# An antibody Fv against HxlR

## The starting interface

The starting design is an antibody Fv whose heavy and light chains both contact the putative HTH-type transcriptional activator HxlR of Streptococcus sobrinus. Every structure described here, and every gain, loss or unchanged result, is a computational estimate.

Target sequence: MVENSCPVKLTLSLISSKWKVLIIHELLSGKKRYGQLERTLSPITKKVLSENLRELETGSLIGRTVYPTKPVKVEYYLTDLGFSLEPILNAMSDWGEAYKRINEG

Starting design: VH: EVQLVESGGGLVQPGGSLRLSCAASGFTLDDYIIHWVRQAPGKGLEWVARIMPVFGSTRYADSVKGRFTISADTSKNTAYLQMNSLRAEDTAVYYCARSKLLPTVPGSTFEYWGQGTLVTVSS VL: DIQMTQSPSSLSASVGDRVTITCRASQDFSFRGINSLAWYQQKPGKAPKLLIYWADKLQSGVPSRFSGSGSGTDFTLTISSLQPEDFATYYCQQGQELPYTFGQGTKVEIK

Modelled complex:
Amino acid sequence: MVENSCPVKLTLSLISSKWKVLIIHELLSGKKRYGQLERTLSPITKKVLSENLRELETGSLIGRTVYPTKPVKVEYYLTDLGFSLEPILNAMSDWGEAYKRINEG
Amino acid sequence: EVQLVESGGGLVQPGGSLRLSCAASGFTLDDYIIHWVRQAPGKGLEWVARIMPVFGSTRYADSVKGRFTISADTSKNTAYLQMNSLRAEDTAVYYCARSKLLPTVPGSTFEYWGQGTLVTVSS
Amino acid sequence: DIQMTQSPSSLSASVGDRVTITCRASQDFSFRGINSLAWYQQKPGKAPKLLIYWADKLQSGVPSRFSGSGSGTDFTLTISSLQPEDFATYYCQQGQELPYTFGQGTKVEIK
């Protein structure tokens, strides 16, 4: 694999949309069904949500579990690799909180 | 040769604290996931915690969350489990174990285990 | 949490017998066609030893009489010709989804 000249770009290639970061953040608290993610991340469209979920799965950051129930139940969860992003998300949140305070004052 | 050696177990009163060590040799901790898995006397295996040292990422079983802290010192190639607010149900042999850090197959199997260290929580 | 249930809880067999132990998950946990399902052997007073990973892959240094099979929710460990040194307790384990979980164990005794 040809190495990226900037490791930050590599990380961004895995989580390159605000929706991906928000989905990962939501799944830190546990598994969620599609409808739960859609409601929490409103006004996300079904198309955009589905595209972001597929891309996160391709990057091995999330998985999904299909239950053989009636109706069929599908839940999304973070893989262990997906959980390893939590320190980054916390740093982003801390920085955003500080930025908000600076701009209010 | 890959080797994991636990130490620091012993007898402690309920509410007490204890720190376990897992000294690794034959590999670099940063390249792997390090786990603690425990086994109460005569019982099965229970996963307790894991650390990915390279990412500074930790995860815990619900039964120990808030009481136990897993950490690593990569300069000593050693992982630690700080156990606080110990309870009788924490009595077990504590194993440290290694799993591969693979982005394309992100699941964990415990390929190497230490021999364990006994923690007894009793008044 | 994914619950892992082993069957039987114990068994007795003779040297040379084929032994089969099953493990059932409460839900399918495959990822890209791979189940992160492992089998461990544990002898009294010893740490567990990995036998099988990814449901059907034999760990290096493990005798070829051990094999794994299965997918989805149902998995099997087979010992094709039981040897005296195979007296042990066997555990299955899913490593796909936190928290990682083990079956309750199957004790294998030789008649």
């Amino acid at each position: 694999m040809v190495e990226n000249s900037c490791p930050v770009k590599l990380t961004l290639s895995l989580i390159s949309s605000k929706w991906k970061v928000l989905i990962i953040h939501e799944l830190l608290s546990g598994k969620k069904r599609y409808g739960q993610l859609e409601r929490t991340l409103s006004p996300i469209t079904k198309k955009v949500l589905s595209e972001n979920l597929r891309e996160l799965e391709t990057g091995s950051l999330i998985g999904r579990t299909v239950y053989p129930t009636k109706p069929v139940k599908v839940e999304y969860y973070l893989t262990d690799l997906g959980f390893s992003l939590e320190p980054i998300l916390n740093a982003m949140s801390d920085w955003g909180e500080a930025y908000k305070r600076i701009n209010e004052g | 040769e890959v080797q994991l050696v636990e130490s620091g177990g012993g007898l402690v009163q309920p509410g007490g604290s204890l720190r376990l060590s897992c000294a690794a040799s034959g590999f670099t901790l940063d390249d792997y996931i390090i786990h603690w898995v425990r086994q109460a006397p005569g019982k099965g295996l229970e996963w307790v915690a894991r650390i990915m040292p390279v990412f500074g990422s930790t995860r815990y079983a619900d039964s120990v969350k808030g009481r136990f802290t897993i950490s690593a010192d990569t300069s000593k190639n050693t992982a630690y489990l700080q156990m606080n607010s110990l309870r009788a149900e924490d009595t077990a042999v504590y194993y440290c174990a290694r799993s591969k850090l693979l982005p394309t197959v992100p699941g964990s199997t415990f390929e190497y285990w230490g021999q364990g260290t006994l923690v007894t929580v009793s008044s | 949490d994914i619950q892992m249930t082993q069957s039987p809880s114990s068994l007795s067999a003779s040297v040379g017998d084929r032994v089969t132990i099953t493990c059932r998950a409460s839900q399918d946990f495959s990822f890209r066609g791979i189940n992160s399902l492992a089998w461990y052997q544990q002898k009294p007073g010893k740490a567990p030893k990995l036998l099988i990973y990814w449901a059907d892959k034999l760990q290096s240094g493990v005798p070829s009489r051990f094999s794994g099979s299965g997918s989805g929710t149902d998995f099997t460990l087979t010992i094709s010709s039981l040897q005296p040194e195979d007296f042990a307790t066997y555990y299955c384990q899913q490593g796909q989804e936190l928290p990682y979980t083990f079956g309750q164990g199957t004790k294998v005794e030789i008649k």

Residues are numbered sequentially along each chain, without an antibody numbering scheme. Heavy CDR-H2 lies along the target helix bearing D80, F83, S84 and E86, while CDR-H3 reaches the target's loop residues S60 and T79. Light CDR-L1 runs from target E57 to the strand carrying T65 and Y67, and CDR-L3 meets target K31, Y77, D80 and F83.

Each design is made from the working design, the best so far, and compared with it. Swaps are carried forward only where stated.

## Around target D80 and S60

The first swap is S to K at heavy position 108, where the CDR-H3 serine only grazes target D80. The design ranks lower. The lysine cannot be placed with confidence, so there is no evidence that it pairs with the nearby acid.

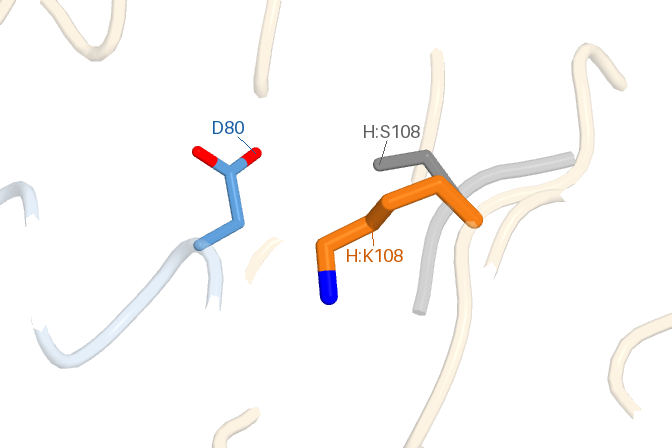
Heavy S to K at position 108 near target D80, with the old side chain gray, the new one orange and target residues blue. In every panel, a dashed line is a polar contact in that particular model; the text follows the consensus of the predictions, so the two can differ.

Light F31, in CDR-L1, rests against target S60 and G63. Swapping F to M at position 31 is predicted to be harmless. Methionine lies against S60 and T79, although heavy P103, heavy P106 and light R32 each give up a contact. A flexible hydrophobic side chain can apparently stand in for the ring.

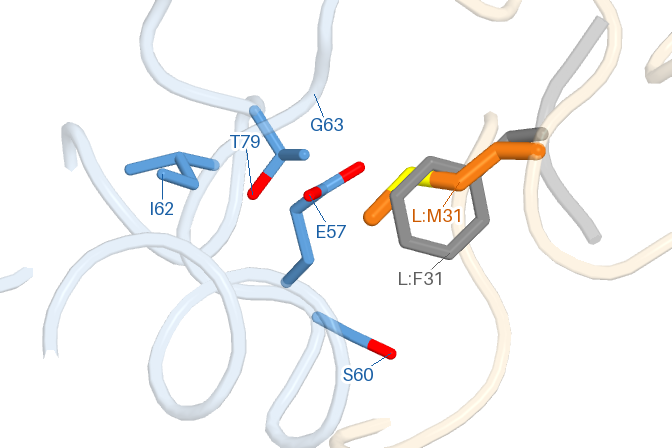
Light F to M at position 31, with target E57, S60, I62, G63 and T79.

The next design pairs two light swaps, R to Y at position 32 and E to M at position 97. R32 hydrogen-bonds to target S60 and the backbone of E57 and T58, while E97 touches target Y77 and forms a salt bridge with target K31. Predicted binding is stronger, and both swaps enter the working design. Tyrosine keeps the backbone bonds and leans on E57. Methionine contacts target K31, T65 and Y77, and light Q27 and D28 gain hydrogen bonds to T65. Nonpolar packing may outweigh the lost salt bridge, but neither swap can be credited alone.

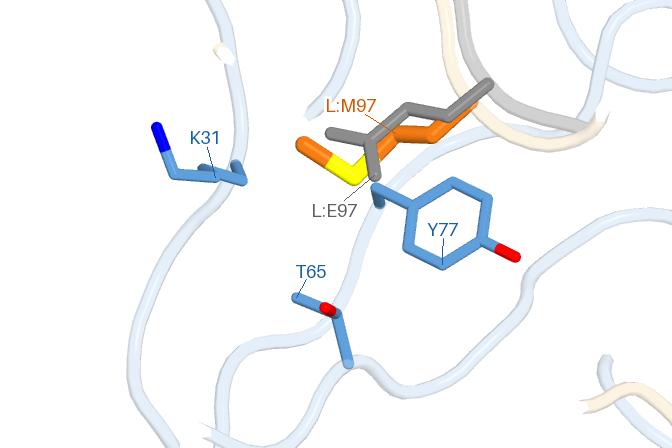
Light E to M at position 97, with target K31, T65 and Y77.

Light Y32, bonded to the backbone of target E57 and T58, is then replaced: Y to K at position 32. This scores above the working design and is carried forward. Lysine bonds to the T58 backbone and restores the bond to S60, while light F31 gains contact with T79. An amine on a flexible arm probably suits the backbone oxygens at this helix end better than a rigid phenol does.

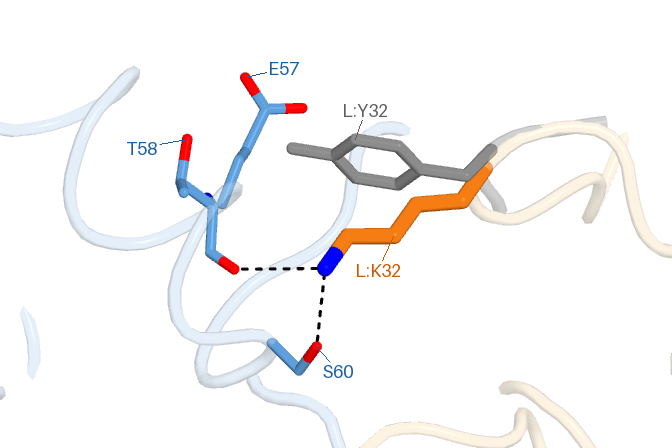
Light Y to K at position 32, with target E57, T58 and S60.

Light F31 now covers target S60, G63 and T79. Swapping F to K at position 31 is predicted to destabilize the complex substantially. The lysine merely brushes E57, light K32 loses its bonds to T58 and S60, and light Q96 loses its bond to Y77. A charged tip seems poorly suited to a patch that accepts phenylalanine or methionine.

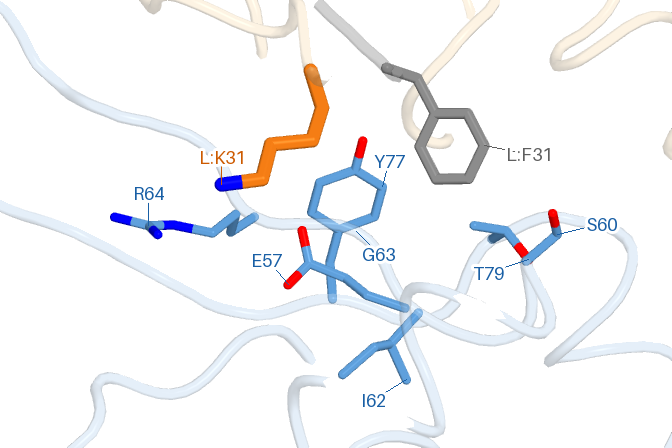
Light F to K at position 31, with target E57, S60, I62, G63, R64, Y77 and T79.

In CDR-L3, light L98 sits against target F83. With L to M at position 98, predicted binding is about the same. Methionine keeps that contact and also reaches D80, suggesting that either aliphatic side chain covers the ring adequately.

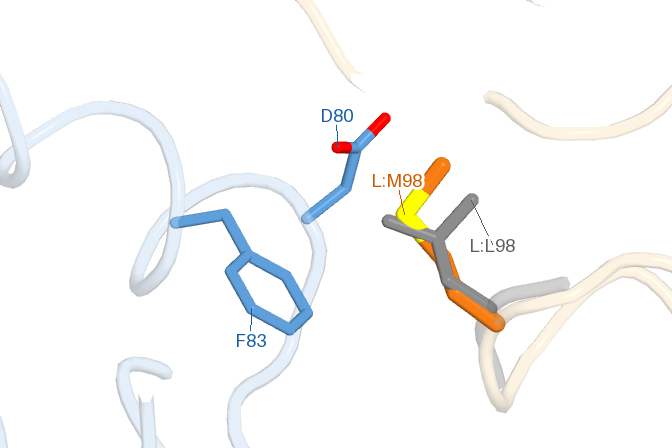
Light L to M at position 98, with target D80 and F83.

Another design swaps F to S at light position 31, replacing the ring that lies over target S60, G63 and T79. It scores below the working design. Serine makes only faint contact with I62, and the light Q96 bond to Y77 disappears. Taken together, the variants suggest that this position needs hydrophobic bulk.

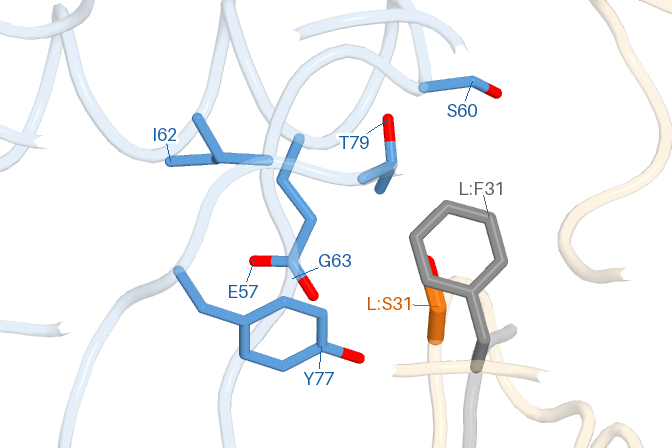
Light F to S at position 31, with target E57, S60, I62, G63, Y77 and T79.

Heavy R50, in CDR-H2, presses against target D80 and forms a salt bridge with it. The swap R to S at position 50 is predicted to be harmful. Serine makes no lasting target contact. Heavy I33 and S108 pick up contacts with D80, and heavy S57 with P87, but these apparently cannot replace the arginine's combination of charge and packing.

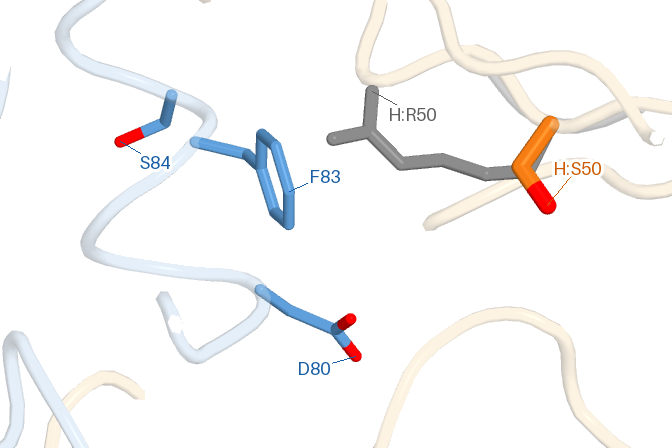
Heavy R to S at position 50, with target D80, F83 and S84.

## Target F83 and the CDR-L3 surface

Heavy R59 lies across target F83 and forms a salt bridge with E86. After R to E at position 59, predicted binding is much weaker. Glutamate still touches F83 but brings its negative charge close to E86, probably turning an attraction into a repulsion.

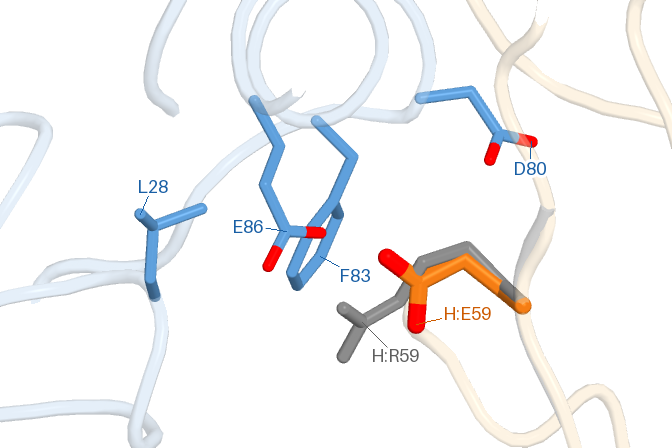
Heavy R to E at position 59, with target L28, D80, F83 and E86.

Two light swaps come together next, Q to V at position 96 and L to S at position 98. Q96 hydrogen-bonds to target Y77, and L98 covers F83. The pair ranks lower. Valine touches Y77 without bonding, and serine has no persistent contact. Heavy R50 also loses its packing against D80, and light M97 its contact with target K31. Uncovering F83 is a plausible cost, although the two swaps cannot be separated.

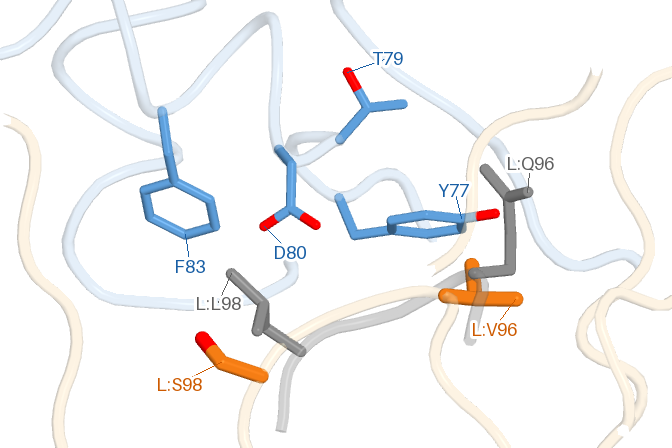
Light Q to V at position 96 and L to S at position 98, with target Y77, T79, D80 and F83.

Light Y100 hydrogen-bonds to target D80. Swapping Y to F at position 100 leaves the ranking essentially unchanged. Without the hydroxyl, the ring hardly reaches D80, and contacts shift around light Q27, D28 and M97. The bond appears dispensable, perhaps because heavy R50 already engages the acid.

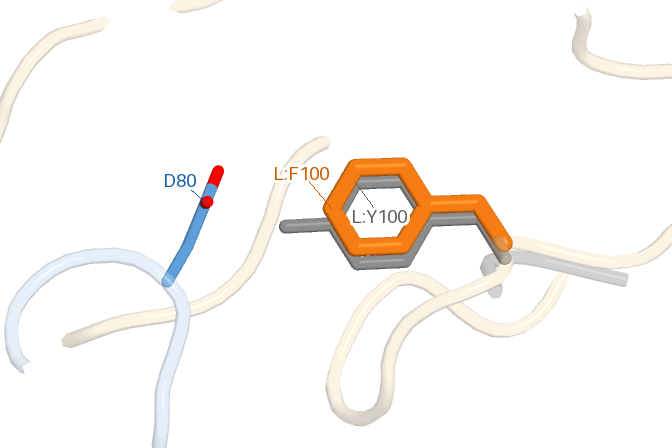
Light Y to F at position 100, with target D80.

## The CDR-L1 and CDR-H3 loops

Light S36 has no regular contact with the target. The swap S to N at position 36 is predicted to stabilize the complex and joins the working design. Asparagine makes no regular contact either. Elsewhere, heavy T104 gains a backbone hydrogen bond to S60, heavy P106 reaches L81 and light Q27 bonds to target K31, while light D28, Q96 and M97 each lose an interaction. An indirect effect on loop shape is possible, but the contacts do not settle the cause.

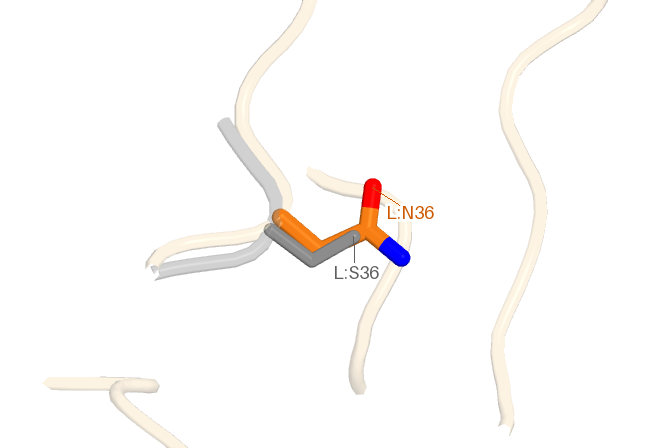
Light S to N at position 36, with no target residue close enough to be drawn.

The following design combines P to H at heavy position 106 with Q to M at light position 27. P106 nestles against target S60, T79 and L81, while Q27 hydrogen-bonds to target K31, T65 and Y67. Predicted binding is weaker. Histidine has no stable contact, and methionine lies against T65 and Y67 without the hydrogen bonds. Either loss could be responsible, and the renewed bonds from light D28 to V66 and light Q96 to Y77 apparently do not compensate.

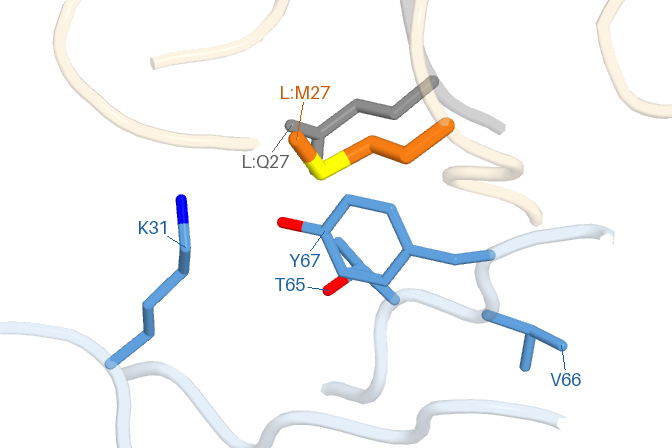
Light Q to M at position 27, with target K31, T65, V66 and Y67.

Heavy P103 only skims target S60 and L81 in the working design. With P to I at position 103, the design scores about level. Isoleucine settles against L81, but this hydrophobic contact seems to bring little net benefit.

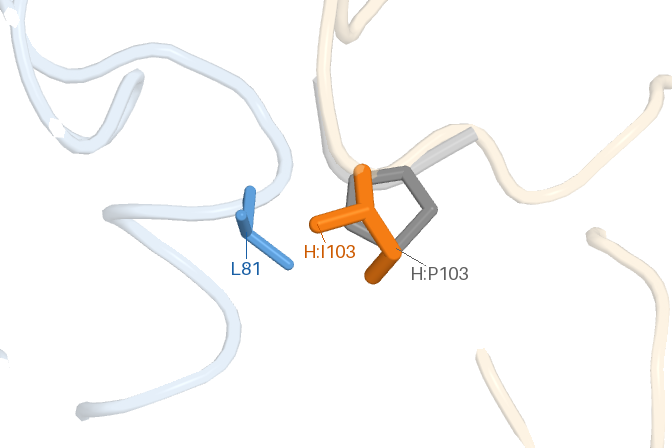
Heavy P to I at position 103, with target L81.

## CDR-H2 and the target helix

Heavy S57 sits against target S84. Swapping S to R at position 57 is predicted to be very harmful. No reliable placement emerges for the arginine, so its contacts are unknown. A long side chain may simply lack room against the helix.

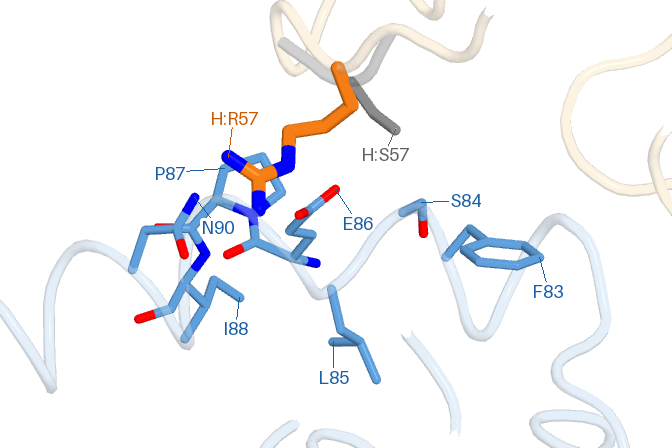
Heavy S to R at position 57, laid onto the earlier design's pose, with target F83, S84, L85, E86, P87, I88 and N90.

Another pair is R to Y at heavy position 59 and Q to Y at light position 96. R59 contacts target F83 and pairs with E86, while Q96 now rests against Y77. The design scores far below the working design. Heavy Y59 keeps the F83 contact without the salt bridge, and light Y96 bonds to Y77 and touches T79. Heavy R50 loses its packing against D80, and heavy T104 its bond to S60. Losing the E86 pairing would fit the earlier glutamate result, although light Y96 may also contribute.

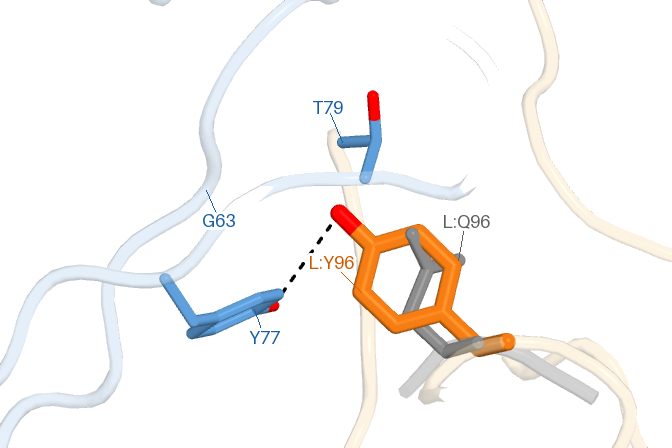
Light Q to Y at position 96, with target G63, Y77 and T79.

Heavy R50, which packs against target D80 and pairs with its charge, is swapped conservatively: R to K at position 50. The design ranks much lower. Lysine keeps the salt bridge but loses the packing, and light Q27 loses its bond to target K31. Arginine's broad, flat guanidinium group may matter as well as its charge, although the contacts do not explain why lysine costs so much.

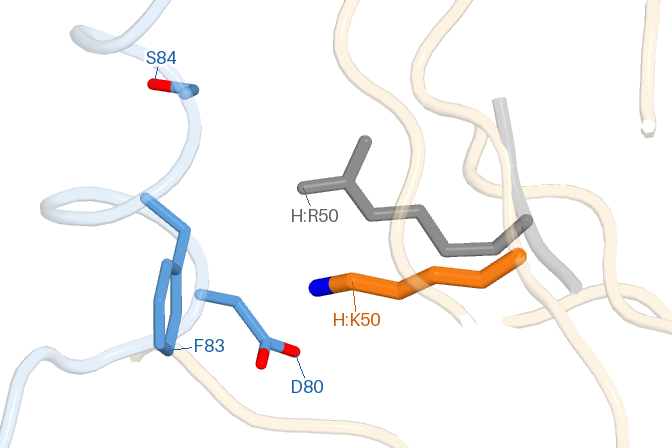
Heavy R to K at position 50, with target D80, F83 and S84.

## The whole interface

The best design carries three light-chain changes: R to K at position 32, S to N at position 36 and E to M at position 97. It ranks far higher than the start, and its interface is predicted with confidence.

Final design: VH: EVQLVESGGGLVQPGGSLRLSCAASGFTLDDYIIHWVRQAPGKGLEWVARIMPVFGSTRYADSVKGRFTISADTSKNTAYLQMNSLRAEDTAVYYCARSKLLPTVPGSTFEYWGQGTLVTVSS VL: DIQMTQSPSSLSASVGDRVTITCRASQDFSFKGINNLAWYQQKPGKAPKLLIYWADKLQSGVPSRFSGSGSGTDFTLTISSLQPEDFATYYCQQGQMLPYTFGQGTKVEIK

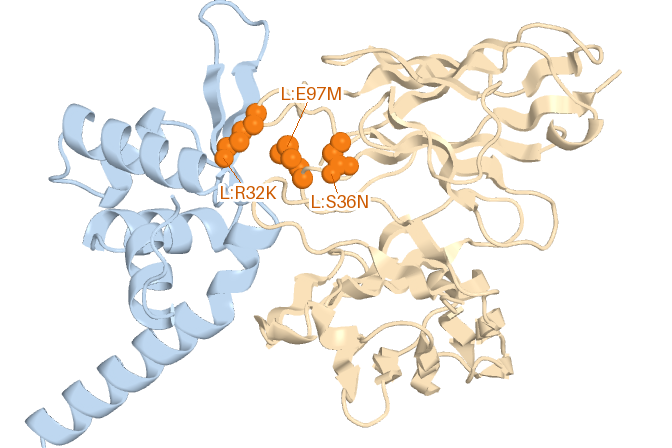
The whole final complex, with the target pale blue, the binder pale orange and the side chains that differ from the start as orange spheres.

Against the target helix, the predictions favor arginine at heavy 50 for D80 and at heavy 59 for E86, a small residue at heavy 57 beside S84, and leucine or methionine at light 98 over F83. Around target S60, they favor a bulky hydrophobic residue at light 31, and lysine over tyrosine at light 32 for the T58 backbone. Asparagine is preferred to serine at light 36, seemingly for indirect reasons. Light M97 against Y77, light Q27 on the strand and heavy P106 by L81 are worth keeping, though each was changed only as part of a pair. Light 100 tolerates phenylalanine, and heavy 103 isoleucine.

The predictions disfavor an acid facing target E86, serine or lysine at heavy 50 or light 31, arginine at heavy 57, and lysine at heavy 108.